Side-chain swaps in a minibinder designed against a WapI family immunity protein

Target sequence, from Chitinimonas (possibly one domain of the protein): MQIKVGTDYECVEITLLEKTPQWAIHEGDVRVSVSVRLQDFAGRYDAVWLEADALQAFVVDLRALEARRQGVATLRSMSPDEFVLTLRSRDTLGHLVAEVCLVRHQYSSGPAPWRTVVSGGFELEPGALADITEGVASL

Starting minibinder, 69 residues: NEADRVFSDKKYEIFQAFKRGEFASPDDAADDYKEFLEEKKDEYGISQDNIDFFADLFLEVLRRYEARQ

The site combined strand and loop residues of the target. Binder helix 1 ran past the target's Tyr45, Ala47, Trp49, Met78, Asp29 and His26, while helix 3 and the loop preceding it lay along the target segment from His105 to Pro113. All structures and binding effects described here were computed, and none was measured. Each variant was made from, and compared with, the current lead, initially the starting design. Swaps always refer to binder residues.

The variant p.Tyr12Ile/Gly45Tyr was predicted to bind worse. In helix 1, Tyr12 had hydrogen-bonded to the target's Thr20 and Asp29 and rested against its Trp49 and Met78, while the loop residue Gly45 only grazed target Ser108 and Ser109. The variant could not be placed reliably, so its contacts were unknown and neither swap could be singled out.

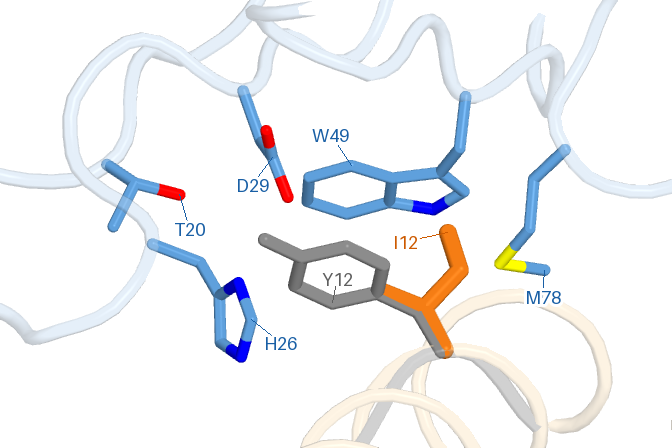
The p.Tyr12Ile swap overlaid on the earlier pose near Thr20, Asp29, Trp49 and Met78, with the old side chain gray, the new one orange and target residues blue. Only one of the repeated predictions is pictured each time, with dashes for its possible hydrogen bonds; the description keeps to bonds found in a majority of the models.

With p.Asp4Trp/Ser8Val, predicted binding was essentially unchanged. Trp4 gave up the aspartate's salt bridge to target Arg104 but hydrogen-bonded to target Tyr45 and reached His105. Val8 touched target Ala47 in place of the serine's hydrogen bonds to that residue's backbone and to Trp49. Gains and losses in helix 1 may have cancelled.

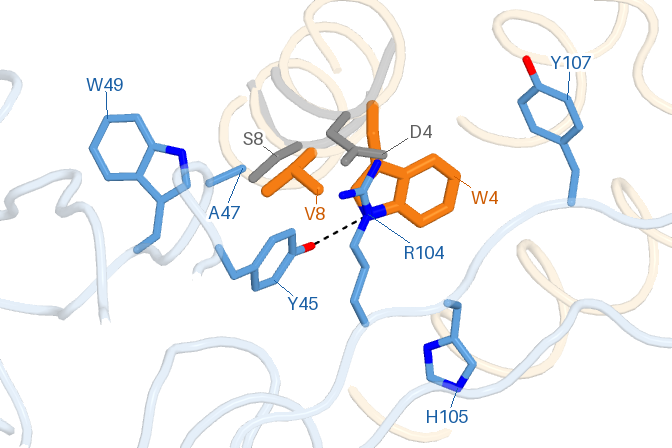
The p.Asp4Trp/Ser8Val swaps with target Tyr45, Ala47, Trp49, Arg104 and His105.

The helix 3 swap p.Phe54His ranked far better and became the current lead. Phe54 had lain against target His105, Tyr107 and Pro113. Histidine kept the first two as neighbors and added hydrogen bonds to Tyr107 and the Gln106 backbone, while binder Tyr33 and Leu37 also engaged Tyr107. A ring able to satisfy nearby polar groups probably suited this spot, outweighing contacts lost by binder Ser8 and Lys11.

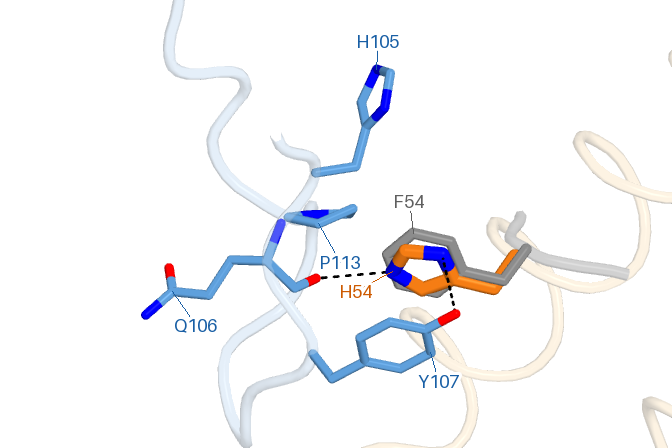
The p.Phe54His swap with target His105, Gln106, Tyr107 and Pro113.

The calculation rated p.Phe15Ile about level with the current lead. Both side chains reached from helix 1 to target Met78, suggesting that this contact did not require an aromatic ring. New interactions of binder Tyr65 with target Glu51 and Met78 brought no net benefit.

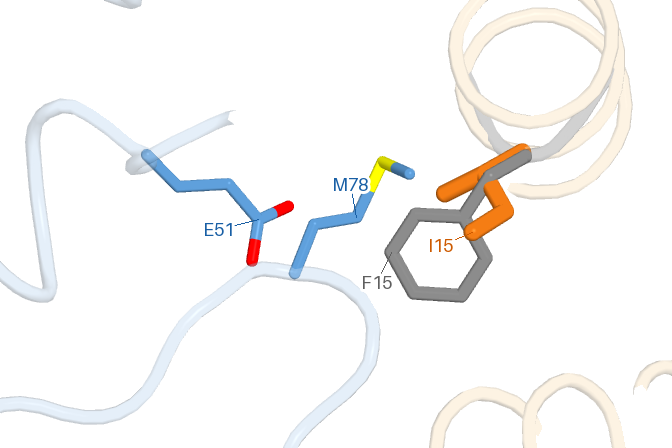
The p.Phe15Ile swap with target Glu51 and Met78.

Predicted binding was reduced by p.Gln16His. In the current lead, Gln16 of helix 1 only brushed target His26, Asp29 and Glu51, whereas histidine leaned on His26 and hydrogen-bonded to Asp29. These closer contacts did not explain the decline.

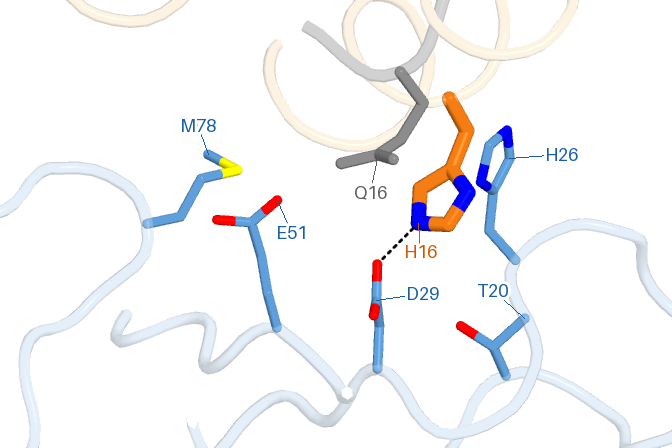
The p.Gln16His swap with target His26, Asp29 and Glu51.

The variant p.Tyr12Phe was inferior by the score. Phenylalanine stayed against target Asp29 and Trp49 but lost the hydrogen bond to Asp29 and the contacts with Thr20 and Met78. Binder Asp9 also lost its salt bridge to target Arg31. As only a hydroxyl had been removed, position 12 appeared to need a donor for the Asp29 carboxylate.

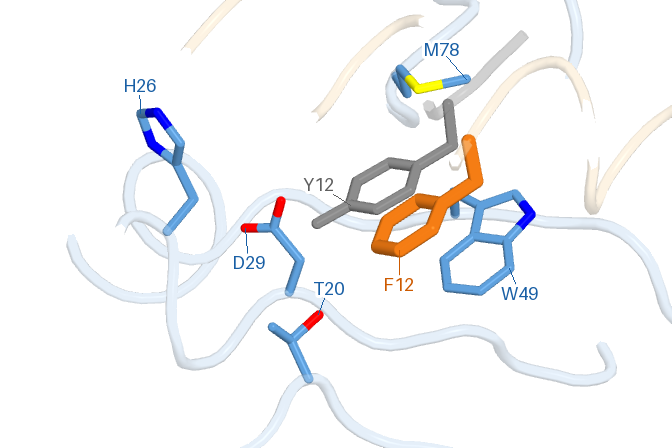
The p.Tyr12Phe swap with target Thr20, Asp29, Trp49 and Met78.

For p.Phe7Met/Arg64Gln, the prediction hardly moved. Methionine took over the phenylalanine's contact between helix 1 and target Tyr107. In helix 3, Gln64 lost the arginine's salt bridge to target Asp81 and merely skimmed Pro80. Neither the ring nor the salt bridge seemed essential, at least in this combination.

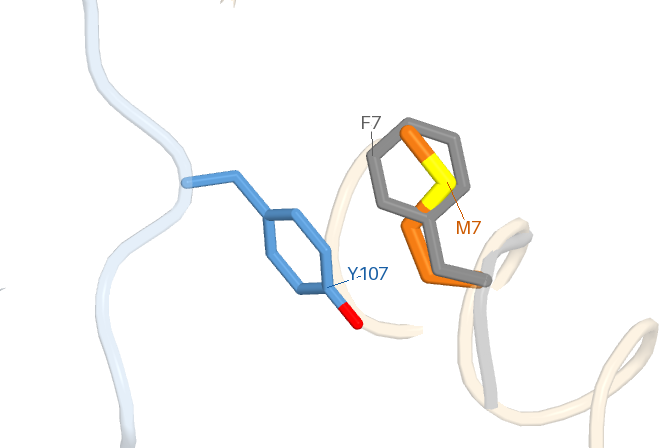
The p.Phe7Met swap with target Tyr107.

The calculation strongly disfavored p.Ser8Tyr/Phe15Val. Val15 still touched target Met78. Tyr8 replaced the serine's hydrogen bond to the Ala47 backbone with one to the Trp49 backbone and spread across target Val48, Met78 and Glu82. However, binder Asp9 lost its salt bridge to target Arg31 and binder Tyr12 left Thr20. The large ring may have displaced helix 1, although the two swaps were not separated.

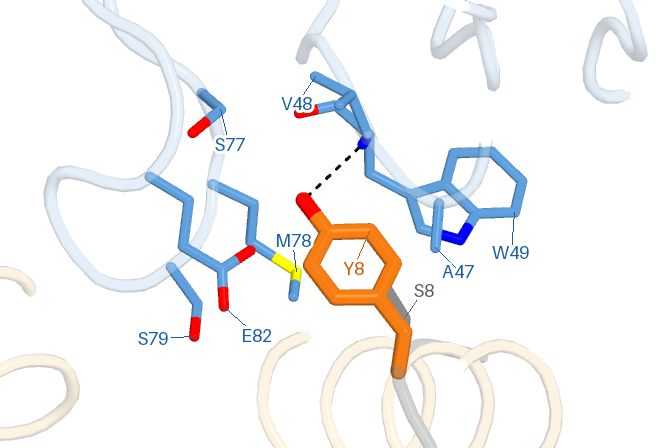
The p.Ser8Tyr swap with target Ala47, Val48, Trp49, Met78 and Glu82.

The single swap p.Ser8Met was predicted to bind far worse. Methionine lay against target Ala47 and Trp49 without the serine's hydrogen bond. Binder Tyr12 again left target Thr20, and binder Lys11 lost a salt bridge to Glu82. Since valine had been tolerated in an earlier pair, excess length was a likelier cause than the missing hydroxyl.

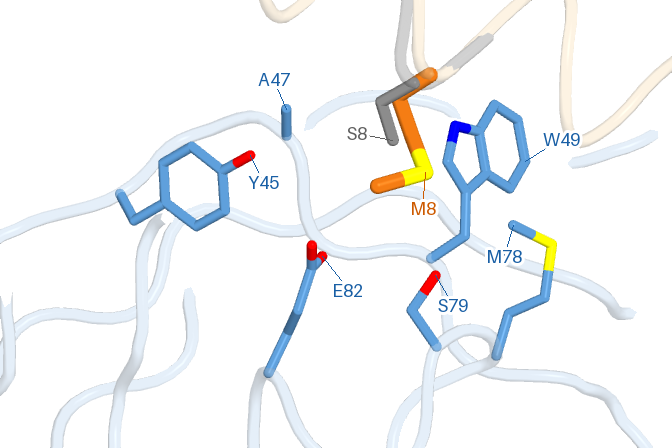
The p.Ser8Met swap with target Ala47, Trp49 and Glu82.

In the loop before helix 3, p.Ser47Gln ranked worse. Ser47 had paired backbone to backbone with target Ser108, touched Ser109 and hydrogen-bonded to the Gly110 backbone. Glutamine paired with Tyr107 instead, and binder Gly45 lost its backbone bond to target Ser109. The longer side chain apparently pushed the two loops out of register.

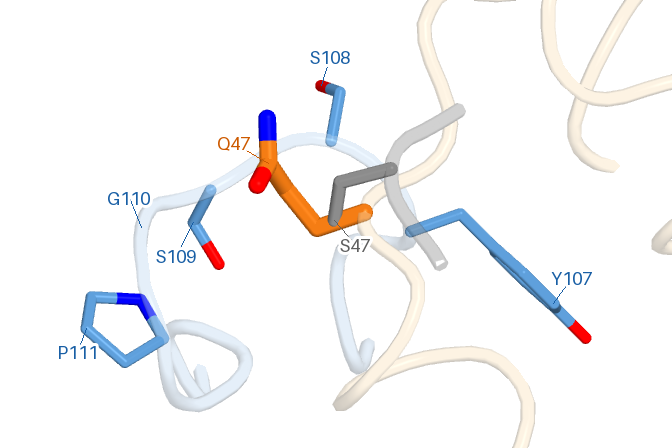
The p.Ser47Gln swap with target Tyr107, Ser108, Ser109 and Gly110.

The helix 3 variant p.Phe53Leu was disfavored by the calculation. Phenylalanine had spanned target His105 and Pro113, whereas leucine reached only the proline. Binder Asn50 also lost its hydrogen bond to the target's Gly110 backbone. Whether either loss caused the decline was unclear.

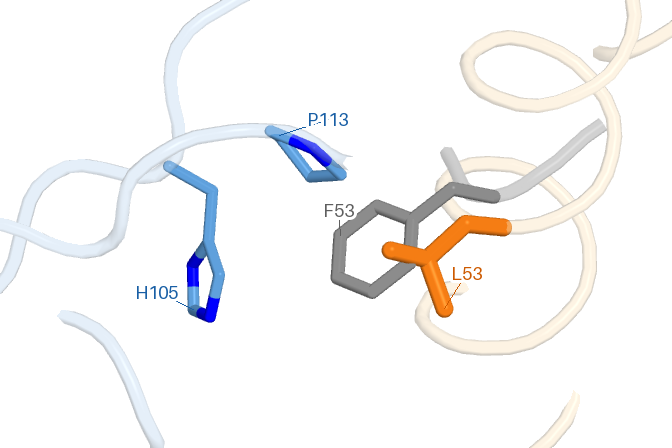
The p.Phe53Leu swap with target His105 and Pro113.

Predicted binding fell sharply with p.Gln16Arg. Arginine lost the glutamine's light contacts with target His26, Asp29 and Glu51 and only grazed Thr20, forming no salt bridge with either acid. Together with the histidine result, this suggested a poor fit for bulkier side chains, though the contacts did not account for so large a drop.

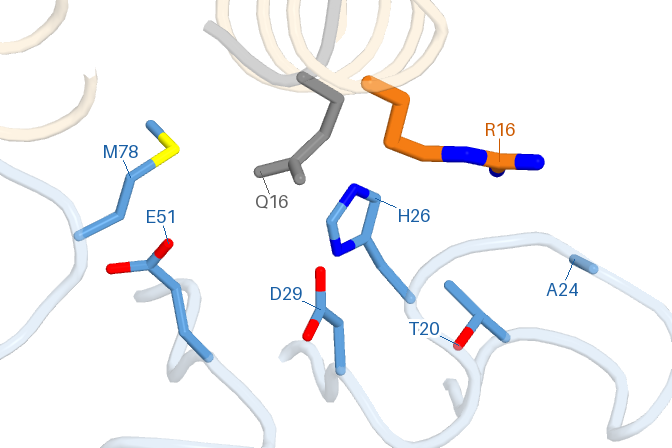
The p.Gln16Arg swap with target Thr20, His26, Asp29 and Glu51.

The pair p.Tyr12His/Tyr44Phe was superior by the score and was carried forward. His12 no longer touched target Thr20 but retained the hydrogen bond to Asp29 and the contacts with Trp49 and Met78, and binder Gln16 now bonded to Asp29 too. Position 44, in helix 2, had no persistent target contact before or after. The result fitted a preference for a hydrogen-bonding ring at position 12, but neither swap was tested alone.

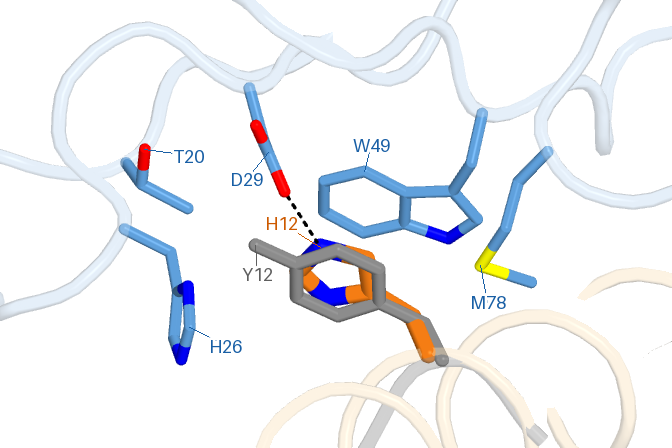
The p.Tyr12His swap with target Thr20, Asp29, Trp49 and Met78.

The variant p.Lys19Met/Ile46Thr ranked far worse. Lys19 of helix 1 had formed a salt bridge with target Glu51 and touched His26, and the loop residue Ile46 had rested on target Tyr107. The binder now sat differently, with Met19 against target Thr20 and Trp49 and Thr46 only weakly touching Tyr107 and Ser108. Losing either the charge pair or the hydrophobic contact could have unseated it.

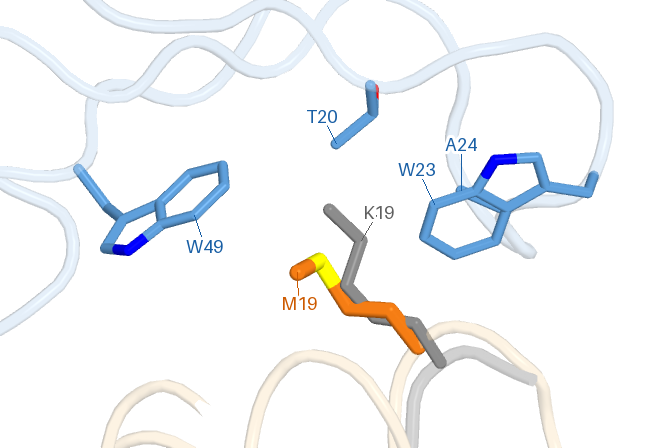
The p.Lys19Met swap with target Thr20, Trp23, Ala24 and Trp49, the old binder overlaid on the new pose.

Predicted binding was improved by p.Ser8Ala, which joined the current lead. Alanine kept the contact with target Ala47 and gave up the hydrogen bond to its backbone. A methyl group plausibly fitted this close approach while favoring the helix and avoiding burial of a hydroxyl. That reading agreed with the tolerance of valine and the poor showing of methionine and tyrosine.

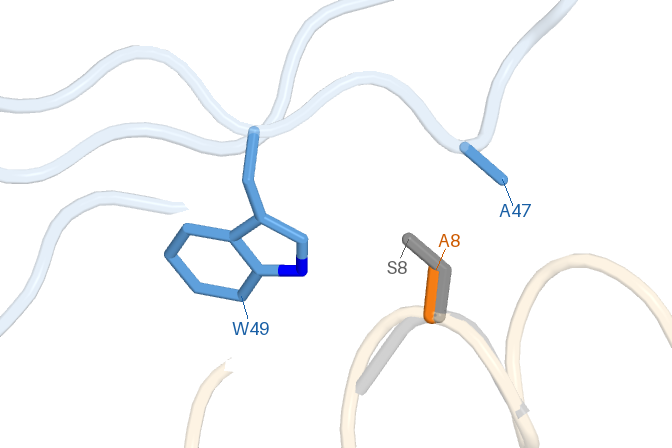
The p.Ser8Ala swap with target Ala47 and Trp49.

The swap p.Phe53Ser left predicted binding about the same. Serine touched target Pro113 but not His105. Binder Asn50 traded its hydrogen bonds to the target's Ser108 and Gly110 backbone for one to Gln106, and binder His54 reached Pro113. Leucine had also lost His105, so that contact alone could not explain why only leucine was disfavored.

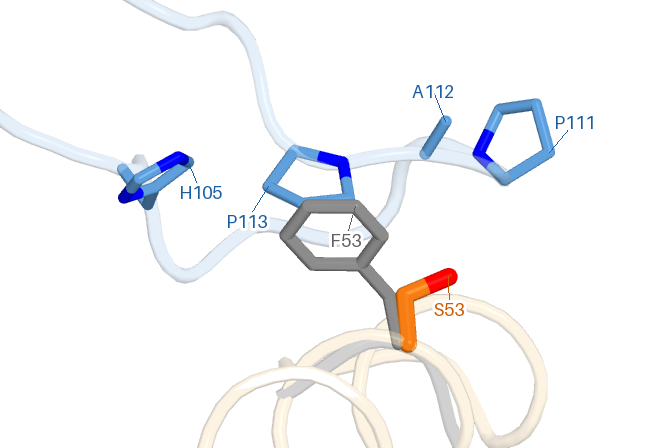
The p.Phe53Ser swap with target His105 and Pro113.

The variant p.Phe7Leu/Ile46Leu was predicted to bind worse. Both leucines still touched target Tyr107, like the residues they replaced, but binder Asn50 shifted from target Gly110 and Pro113 toward Gln106 and Tyr107. Side-chain shape around the tyrosine may have mattered, although the effect could not be assigned to one swap.

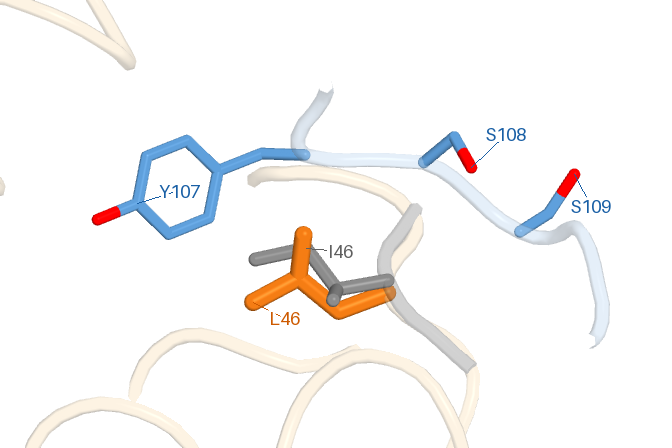
The p.Ile46Leu swap with target Tyr107, Ser108 and Ser109.

By the score, p.Ile46Asp was far inferior. Aspartate remained against target Tyr107 and added a hydrogen bond to the Ser108 backbone, while binder Asn50 again lost its bond to target Gly110. Placing a carboxylate where a hydrophobic group had covered the aromatic ring probably cost more in desolvation than the new bond returned.

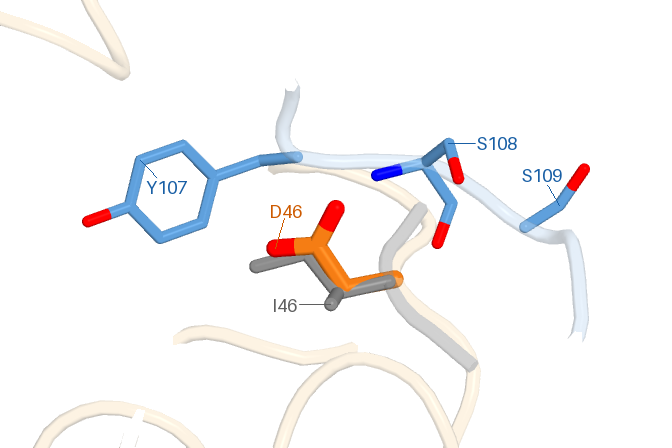
The p.Ile46Asp swap with target Tyr107, Ser108 and Ser109.

The best design overall was p.Ser8Ala/Tyr12His/Tyr44Phe/Phe54His. It was predicted to bind far better than the starting design, and its interface was modelled with confidence.

Final sequence: NEADRVFADKKHEIFQAFKRGEFASPDDAADDYKEFLEEKKDEFGISQDNIDFHADLFLEVLRRYEARQ

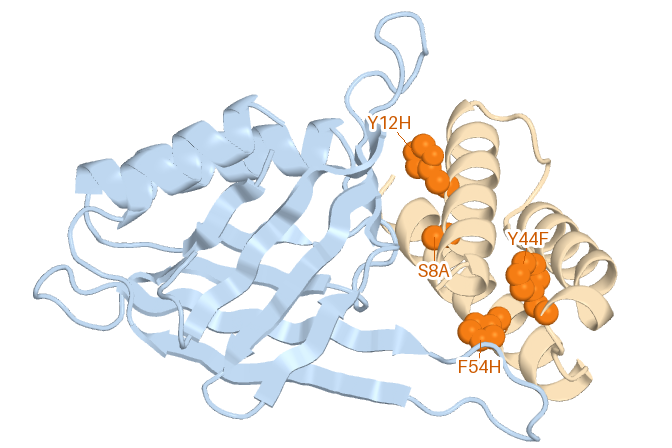
The whole final complex, with the target pale blue, the binder pale orange and side chains that differ from the start as orange spheres.

Along helix 1, the predictions favored a very small residue at binder position 8, facing target Ala47, and a ring at position 12 able to donate a hydrogen bond to target Asp29 while lying against Trp49 and Met78. Glutamine was preferred at position 16. Binder Asp4, Asp9 and Lys19 formed salt bridges with target Arg104, Arg31 and Glu51, respectively, though none was tested alone. Positions 7 and 15 each accepted another hydrophobic side chain.

Around target Tyr107, the predictions favored histidine at binder position 54, which gave the one large gain by combining ring contacts with hydrogen bonding. They also favored isoleucine at 46 against the tyrosine and serine at 47, which with Gly45 and Asn50 held the backbone of the target loop. Position 53 accepted phenylalanine or serine but not leucine. The choices to avoid, by the calculation, were long or bulky side chains at 8, histidine or arginine at 16, glutamine at 47, a ring without a donor at 12 and a negative charge at 46. Additional contacts did not in themselves improve predicted binding.